Fitting a Helical Minibinder to a MalT-like TPR Domain

A protein surface that mixes greasy and charged groups poses two chemical problems at once. A binder must cover the nonpolar side chains closely enough to exclude water, and it must offer partners to any polar groups it buries along the way. The site considered here, on a bacterial MalT-like TPR region domain-containing protein, is such a surface: it is mostly helical, with methionines and aromatic rings lying among serines and charged residues.

The target sequence is: MKDTFGVAYSYCGIANSMRMMGDYLGSLKFFKKAKDNYKKIGDKVSYAYTLWGEGTALQILGRDTEALKDFQEAAALFKETRDRRGLIYCALSIGELDFKQDRKKGLRAFSSALKKAEKLGLGVESRYARELLSAAQKAPDSIPLNLA

The starting binder, two helices in a chain of 69 residues, is: SLEEELEEILEMLKALIKLIKKFLELKKNKDSKSEYRIEQFEETLTNAIGFFLERVKEFLERKKEEKKQ

Predicted structure:
């Protein structure tokens, strides 16, 4: 228990692995454990990424209000810590929520995030944004994509 | 306590065994349309295993120190 960072990182990796394989509900337990440990050590950036990962699982489960709260809290922390990559992920995920209510608002979020990711040379994030723009046109019901 | 730490390690191990089995299953189906997702999954899982092994190493070292008393 003295290496709280290592414990938090292990739980977060397990949670993200479960999310990526489609065990969204199972991932929530491990996201909570990761969050609790990152909070103990004051690691705001890691805590924010954990909130984002949890938010994506909640969104897929249809718990959109909870997901939005997580994304907004993560975005605030990324802004405070000046983590531009994290802000792009939050913008994309909030854009996916917005797309359900207002397709034009979601599309603007995806396009804006793509421009920012390209300017920063962030290839993975640029690809994610491009996949969202493509899906919005060709397969809008497949959004959220959960590609990261 | 060492007992609480062991419980955490066992919880992580149980989850990691399930994830490794799933990864091996997914690799058998390489022509899956989710090839990109499998690559991201592998990277994430590999990192989690590495940090988990560090937790086990530190636990065993603490247990060894306890028995020297």
């Amino acid at each position: 228990m003295k290496d709280t960072f290592g414990v938090a990182y292990s739980y977060c990796g397990i949670a993200n692995s479960m999310r990526m394989m489609g065990d969204y509900l199972g991932s929530l337990k491990f996201f909570k454990k990761a969050k609790d440990n990152y909070k103990k050590i004051g690691d705001k950036v890691s805590y924010a990424y954990t909130l984002w990962g949890e938010g994506t699982a909640l969104q897929i489960l249809g718990r959109d209000t909870e997901a939005l709260k997580d994304f907004q809290e993560a975005a605030a922390l990324f802004k405070e810590t000046r983590d531009r990559r994290g802000l792009i992920y939050c913008a994309l995920s909030i854009g996916e929520l917005d797309f359900k209510q207002d397709r034009k608002k979601g599309l603007r979020a995806f396009s804006s995030a793509l421009k920012k990711a390209e300017k920063l040379g962030l290839g993975v994030e640029s690809r994610y944004a491009r996949e969202l723009l493509s899906a919005a046109q060709k397969a809008p019901d497949s959004i959220p994509l959960n590609l990261a | 306590s060492l007992e609480e730490e062991l419980e955490e390690i066992l919880e992580m191990l149980k989850a990691l065994i399930k994830l490794i089995k799933k990864f091996l299953e997914l690799k058998k189906n390489k022509d899956s349309k989710s090839e990109y997702r499998i690559e991201q999954f592998e990277e994430t899982l590999t990192n989690a295993i590495g940090f988990f092994l560090e937790r086990v190493k530190e636990f065993l070292e603490r247990k060894k120190e306890e028995k020297k008393q």

All structures are predicted, and each verdict on binding is computed from them rather than measured. Every candidate carries substitutions in the binder and is compared with the baseline, the best design up to that point.

The first candidate combines R37E and E58M in the second helix and performs about as well as the baseline in silico. R37 hydrogen-bonds to the backbone of target M20, L145 and N146, whereas glutamate only rests against L147. At position 58, methionine removes a negative charge near target D3 but makes little contact itself. A loss and a gain may be cancelling, and the starting design stays.

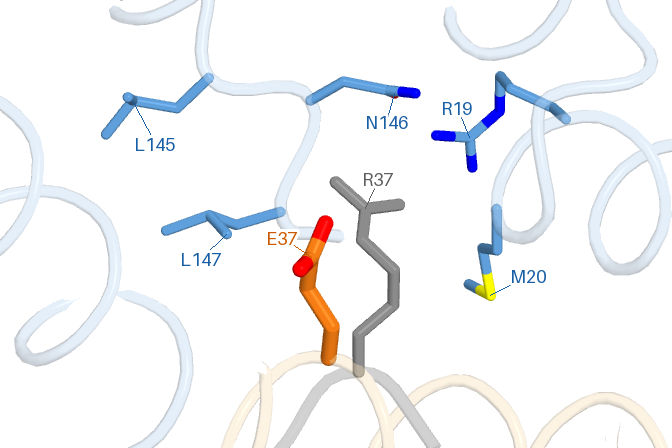
R37E beside target M20, L145, N146 and L147, with the old side chain in gray, the new one in orange and the target's residues in blue. Each close-up shows one of several predicted models, with close polar atoms joined by dashes; the discussion ignores those that don't recur across predictions.

The substitution R55Q, also in the second helix, is predicted to bind better. Arginine forms a salt bridge with target D3 and lies against G6 and V7, while glutamine keeps only the G6 contact. Elsewhere, binder K18 pairs with target D23 and binder E5 reaches target K2. The local contacts do not explain the gain, though an exposed salt bridge is often worth little because water competes for both charges. R55Q enters the baseline.

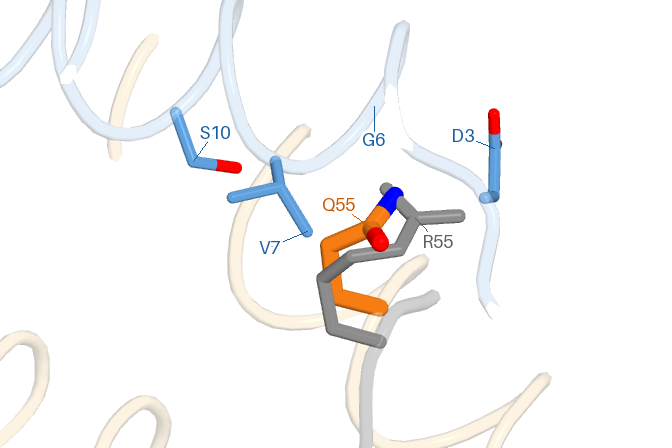
R55Q with target D3, G6, V7 and S10.

With F23L, N47T and F51N together, predicted binding is essentially unchanged. Neither residue at position 23, in the first helix, holds a steady contact, and T47 in the second only grazes target Y9. N51 lies against Y9 as the phenylalanine does, which suggests that this contact does not require a ring. None of the three is kept.

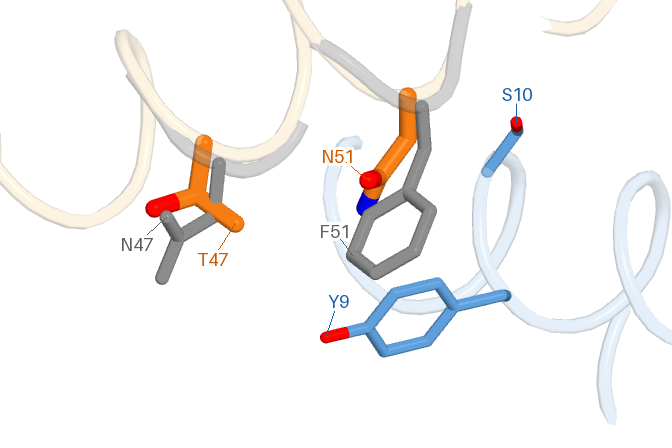
F51N and N47T near target Y9 and S10.

A candidate carrying K33F, E54K and E58S outperforms the baseline in silico. In the binder's loop, K33 has no steady partner, but phenylalanine reaches target M21, whose flexible, sulfur-containing side chain suits an aromatic ring. Serine at 58 removes the like charge beside target D3, and position 54 stays clear of the target in both forms. Binder E4 also gains a salt bridge with target K2, and binder E5 adds a hydrogen bond to the D3 backbone and a contact with V7. The credit cannot be divided, and all three substitutions are carried forward.

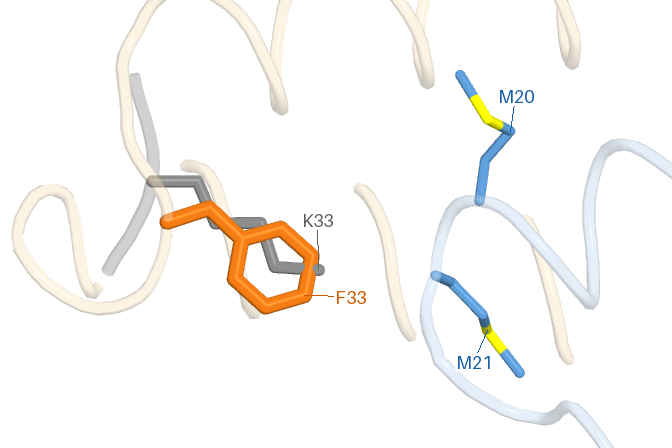
K33F beside target M20 and M21.

The combination F41Y, F52V and R62Q, all in the second helix, underperforms in silico. F41 covers target S17, M20 and M21; tyrosine adds a hydrogen bond to the M20 backbone but gives up S17. V52 meets target I14 where phenylalanine only brushes S10, and Q62 preserves the arginine's bond to the backbone of target M1. Binder E5, however, loses its hold on target D3 and V7. The new contacts apparently fail to repay the losses, and the set is dropped.

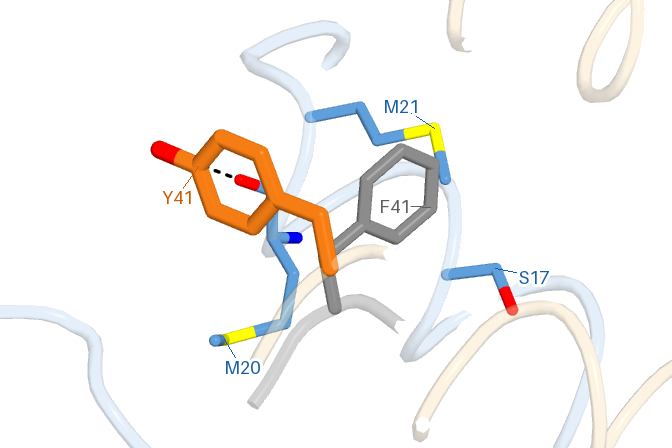
F41Y with target S17, M20 and M21.

M12W, in the first helix, is predicted to bind far worse. Methionine at this position fits among target V7, S10, Y11 and I14, and with tryptophan the binder no longer takes up any reliable position on the target. A likely reason is that an unbranched chain can bend to fill a space that a rigid double ring cannot enter. M12 is retained.

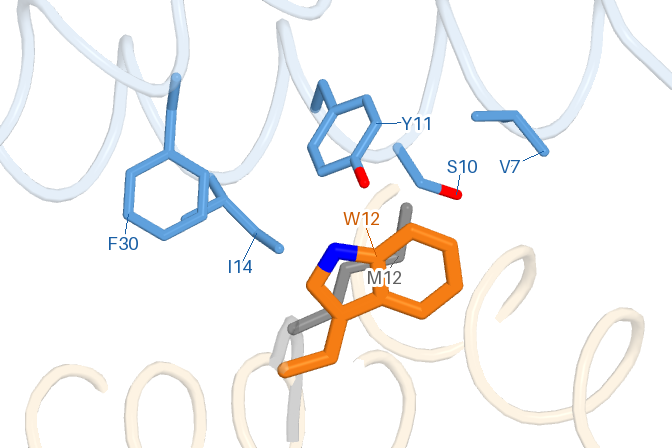
M12W among target V7, S10, Y11, I14 and F30.

L19F, two turns along the same helix, underperforms by a wide margin in silico. Leucine touches target S17, M18 and M21, while phenylalanine misses M18. Farther away, binder E4 loses its salt bridge with target K2, and binder E5 its contacts with D3 and V7. Since both side chains are hydrophobic, shape is the probable cause: the larger, flat ring may shift how the whole helix sits. The baseline keeps leucine.

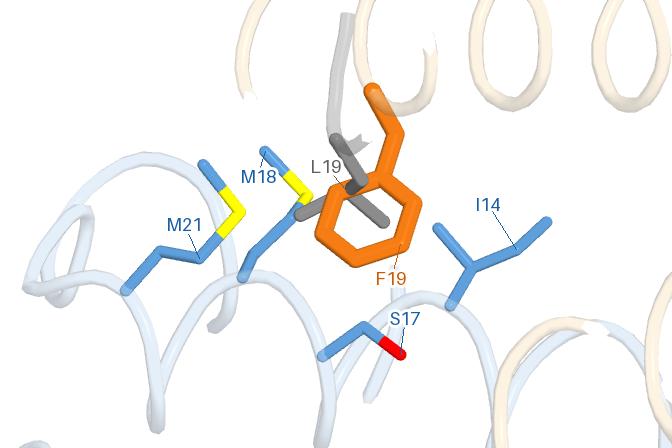
L19F with target I14, S17, M18 and M21.

Pairing R37Q with F51N improves predicted binding. Glutamine gives up the arginine's hydrogen bonds to target Y24 and the M20 backbone but still lies against L147. N51 keeps the contact with target Y9, and its own backbone now hydrogen-bonds to target S10. Binder F23 and L26 take over from F33 on target M21, and binder Q40 reaches L147, suggesting a small resettling of the helices. F51N brought no net gain in its earlier combination, so its effect may depend on the other residues present. Both substitutions join the baseline.

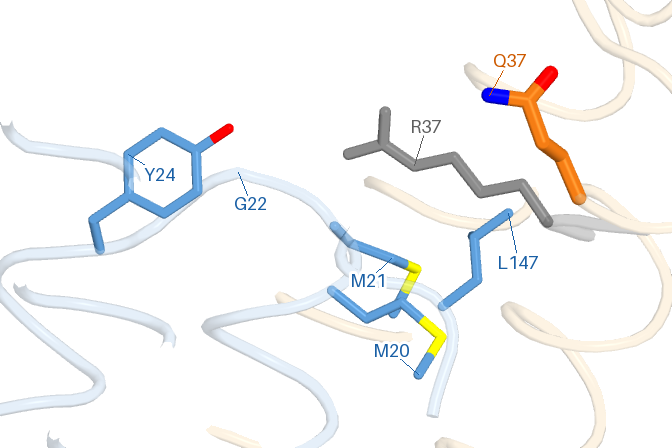
R37Q near target M20, M21, Y24 and L147.

The candidate with L16Q and E39R is predicted to bind much worse. L16, in the first helix, sits against target I14, which the polar glutamine scarcely reaches. E39, in the second, forms a salt bridge with target R127; arginine brings the same charge as that partner and makes no lasting contact. Either the lost hydrophobic packing or the broken charge pair could be responsible, and neither substitution is adopted.

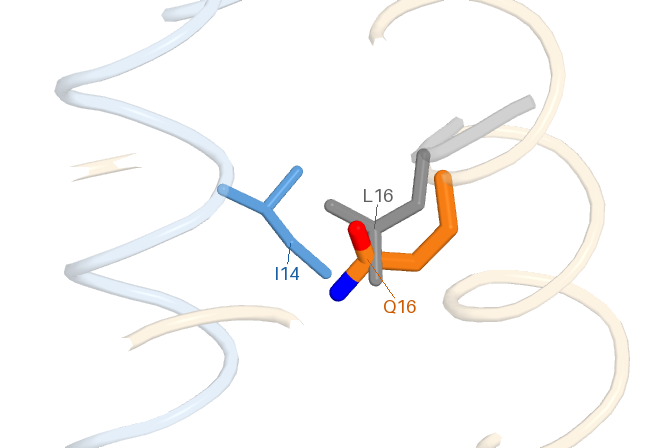
L16Q beside target I14.

Together, E8L, N51M and R62N underperform the baseline in silico. Leucine at 8 contacts target V7 and Y11 but forfeits the glutamate's salt bridge with K2. M51 keeps the Y9 contact and the backbone bond to S10, and adds target G13. The short N62 loses the arginine's hydrogen bond to the M1 backbone. Binder E4 and E5 also let go of target K2, so a looser hold on the target's N-terminal loop may outweigh the added packing. The baseline stands.

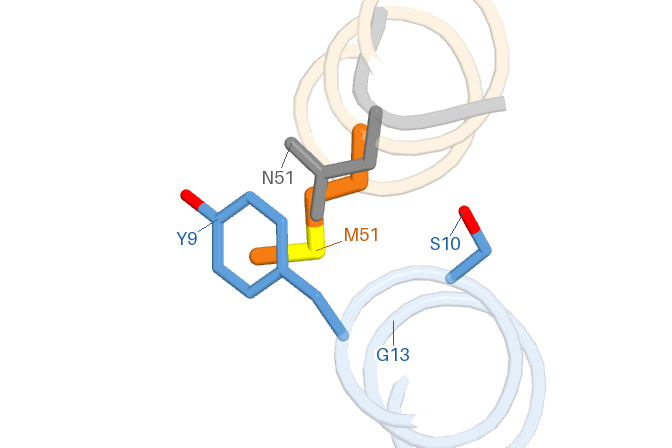
N51M with target Y9, S10 and G13.

Q37K is predicted to bind worse. Lysine keeps the contact with target L147 and adds a hydrogen bond to the L145 backbone. Meanwhile binder Q40 leaves L147, binder A48 leaves target I14, and the bond from the N51 backbone to target S10 disappears. One reading is that the new bond comes at the expense of the fit along the rest of the second helix. Glutamine stays.

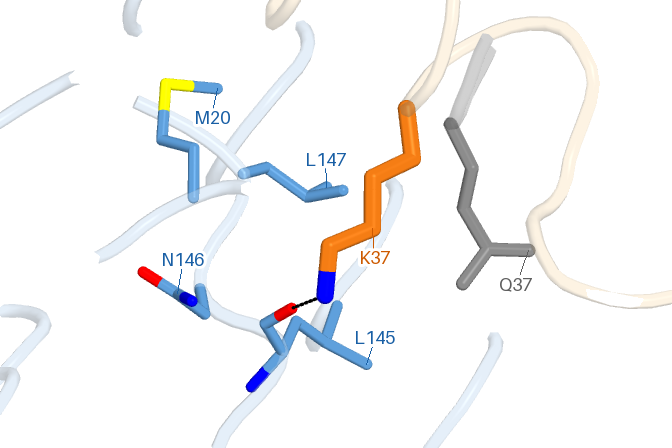
Q37K near target M20, L145, N146 and L147.

The reversion N51F falls far below the baseline in silico. Phenylalanine still touches target Y9, but the backbone hydrogen bond to S10 passes from binder position 51 to F52, and binder E4 and E5 lose contacts with target K2 and D3. The ring may be displacing the helix. This comparison isolates position 51 and shows that, with Q37 present, the predictions strongly favor asparagine over phenylalanine, so N51 remains.

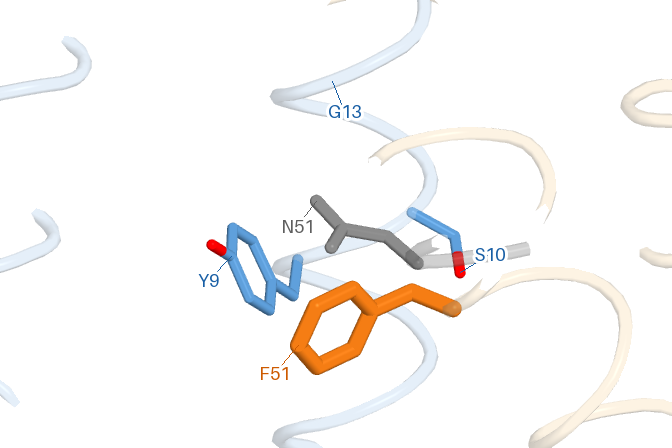
N51F with target Y9, S10 and G13.

Predicted binding declines with E4H, K22R and L26E, all in the first helix. Histidine loses the glutamate's salt bridge with target K2. R22 engages target M21 more fully than lysine does, adding a bond to its backbone. E26 still touches M21 but puts a charge where leucine offers a nonpolar surface, and binder F23 loses that contact. The missing salt bridge and the poorer match to methionine are both plausible costs, and the set is discarded.

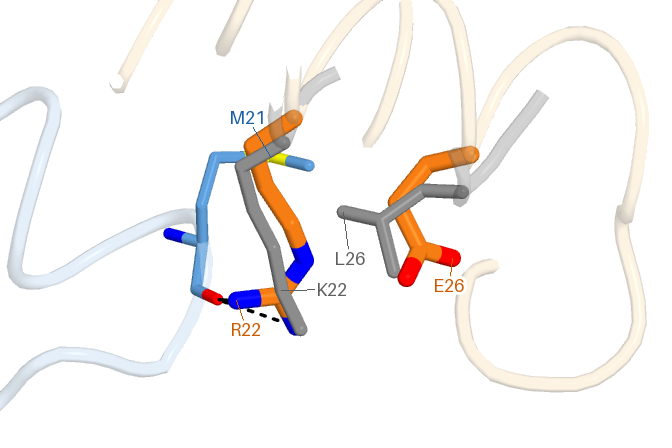
K22R and L26E beside target M21.

L2N makes no appreciable difference in silico. Leucine and asparagine alike only skim target M1, as might be expected at the exposed tip of the first helix. The baseline is left as it is.

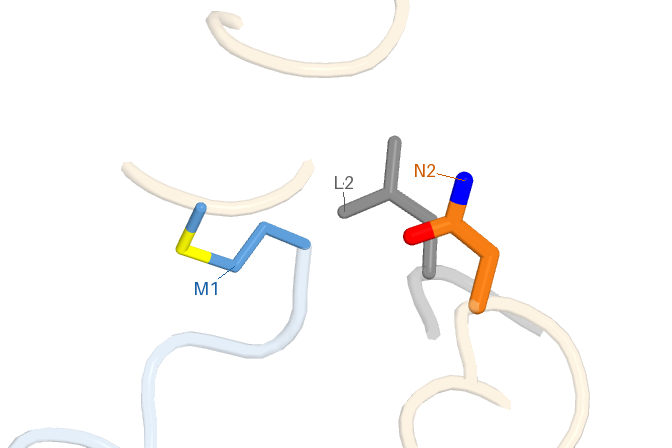
L2N near target M1.

A candidate with E11D and L26A is predicted to bind far worse. Binder E11 hydrogen-bonds to target Y11, lies against target F30 and pairs with target K33. Aspartate, one methylene shorter, forms salt bridges with target K29 and K33 but loses both aromatic partners. Alanine at 26 no longer reaches target M21. Reach appears to matter as well as charge, although the two shortenings cannot be judged separately. Neither is kept.

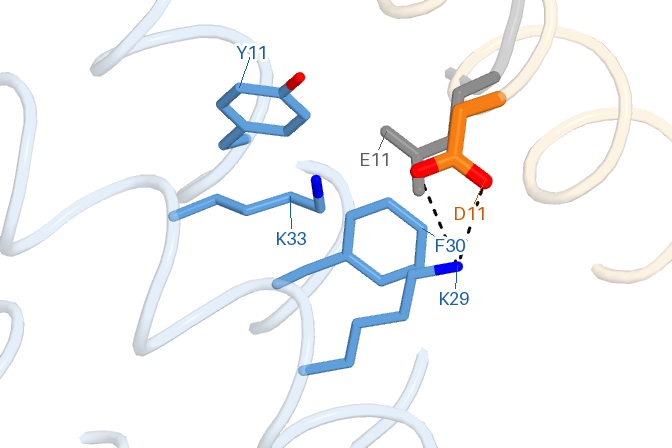
E11D with target Y11, K29, F30 and K33.

L45S, in the second helix, underperforms greatly in silico. Leucine presses against target M21, while serine only grazes S17, and binder E4 and E5 again lose contacts with target K2 and D3. A small polar residue probably leaves a gap beside the methionine and may also weaken the packing between the binder's helices. L45 is retained.

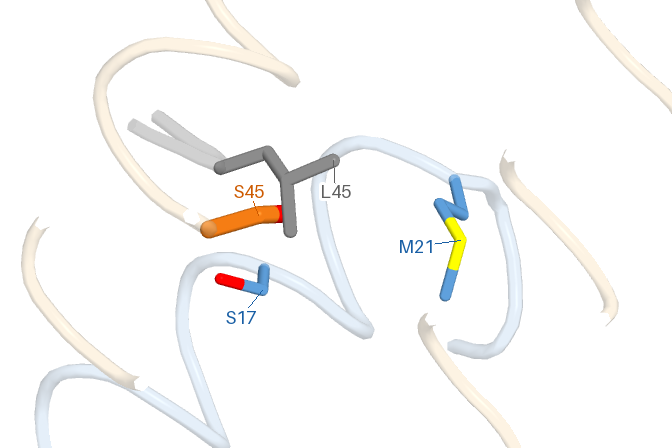
L45S with target S17 and M21.

The best design overall therefore carries K33F, R37Q, F51N, E54K, R55Q and E58S. It is predicted to bind far better than the starting design, and its interface is modelled with confidence.

Its sequence is: SLEEELEEILEMLKALIKLIKKFLELKKNKDSFSEYQIEQFEETLTNAIGNFLKQVKSFLERKKEEKKQ

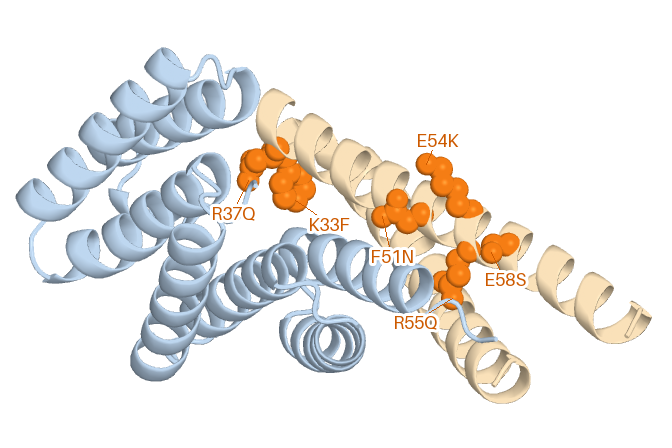
The final complex, with the target in pale blue, the binder in pale orange and the side chains that differ from the start as orange spheres.

For this target, the predictions favor a closely fitted hydrophobic center. The clearest preferences are for flexible methionine at binder position 12, among target V7, S10, Y11 and I14, and for leucines at 19 and 45, against target M21. Binder L16 on target I14, F41 on M20 and M21, and L26 on M21 complete this surface, though they were changed only in combinations. Along the second helix, modest neutral polar side chains are preferred: asparagine at 51 beside target Y9 and S10, glutamine at 55 over G6 and V7, and glutamine at 37 against L147.

At the rim, again on evidence from combined substitutions, the models favor glutamates at binder positions 4 and 8 for target K2, at 11 for target Y11, F30 and K33, and at 39 for target R127, with arginine at 62 reaching the M1 backbone. They disfavor bulky rings at 12, 19 and 51, a small polar residue at 45, and an added hydrogen bond or salt bridge that costs the surrounding fit.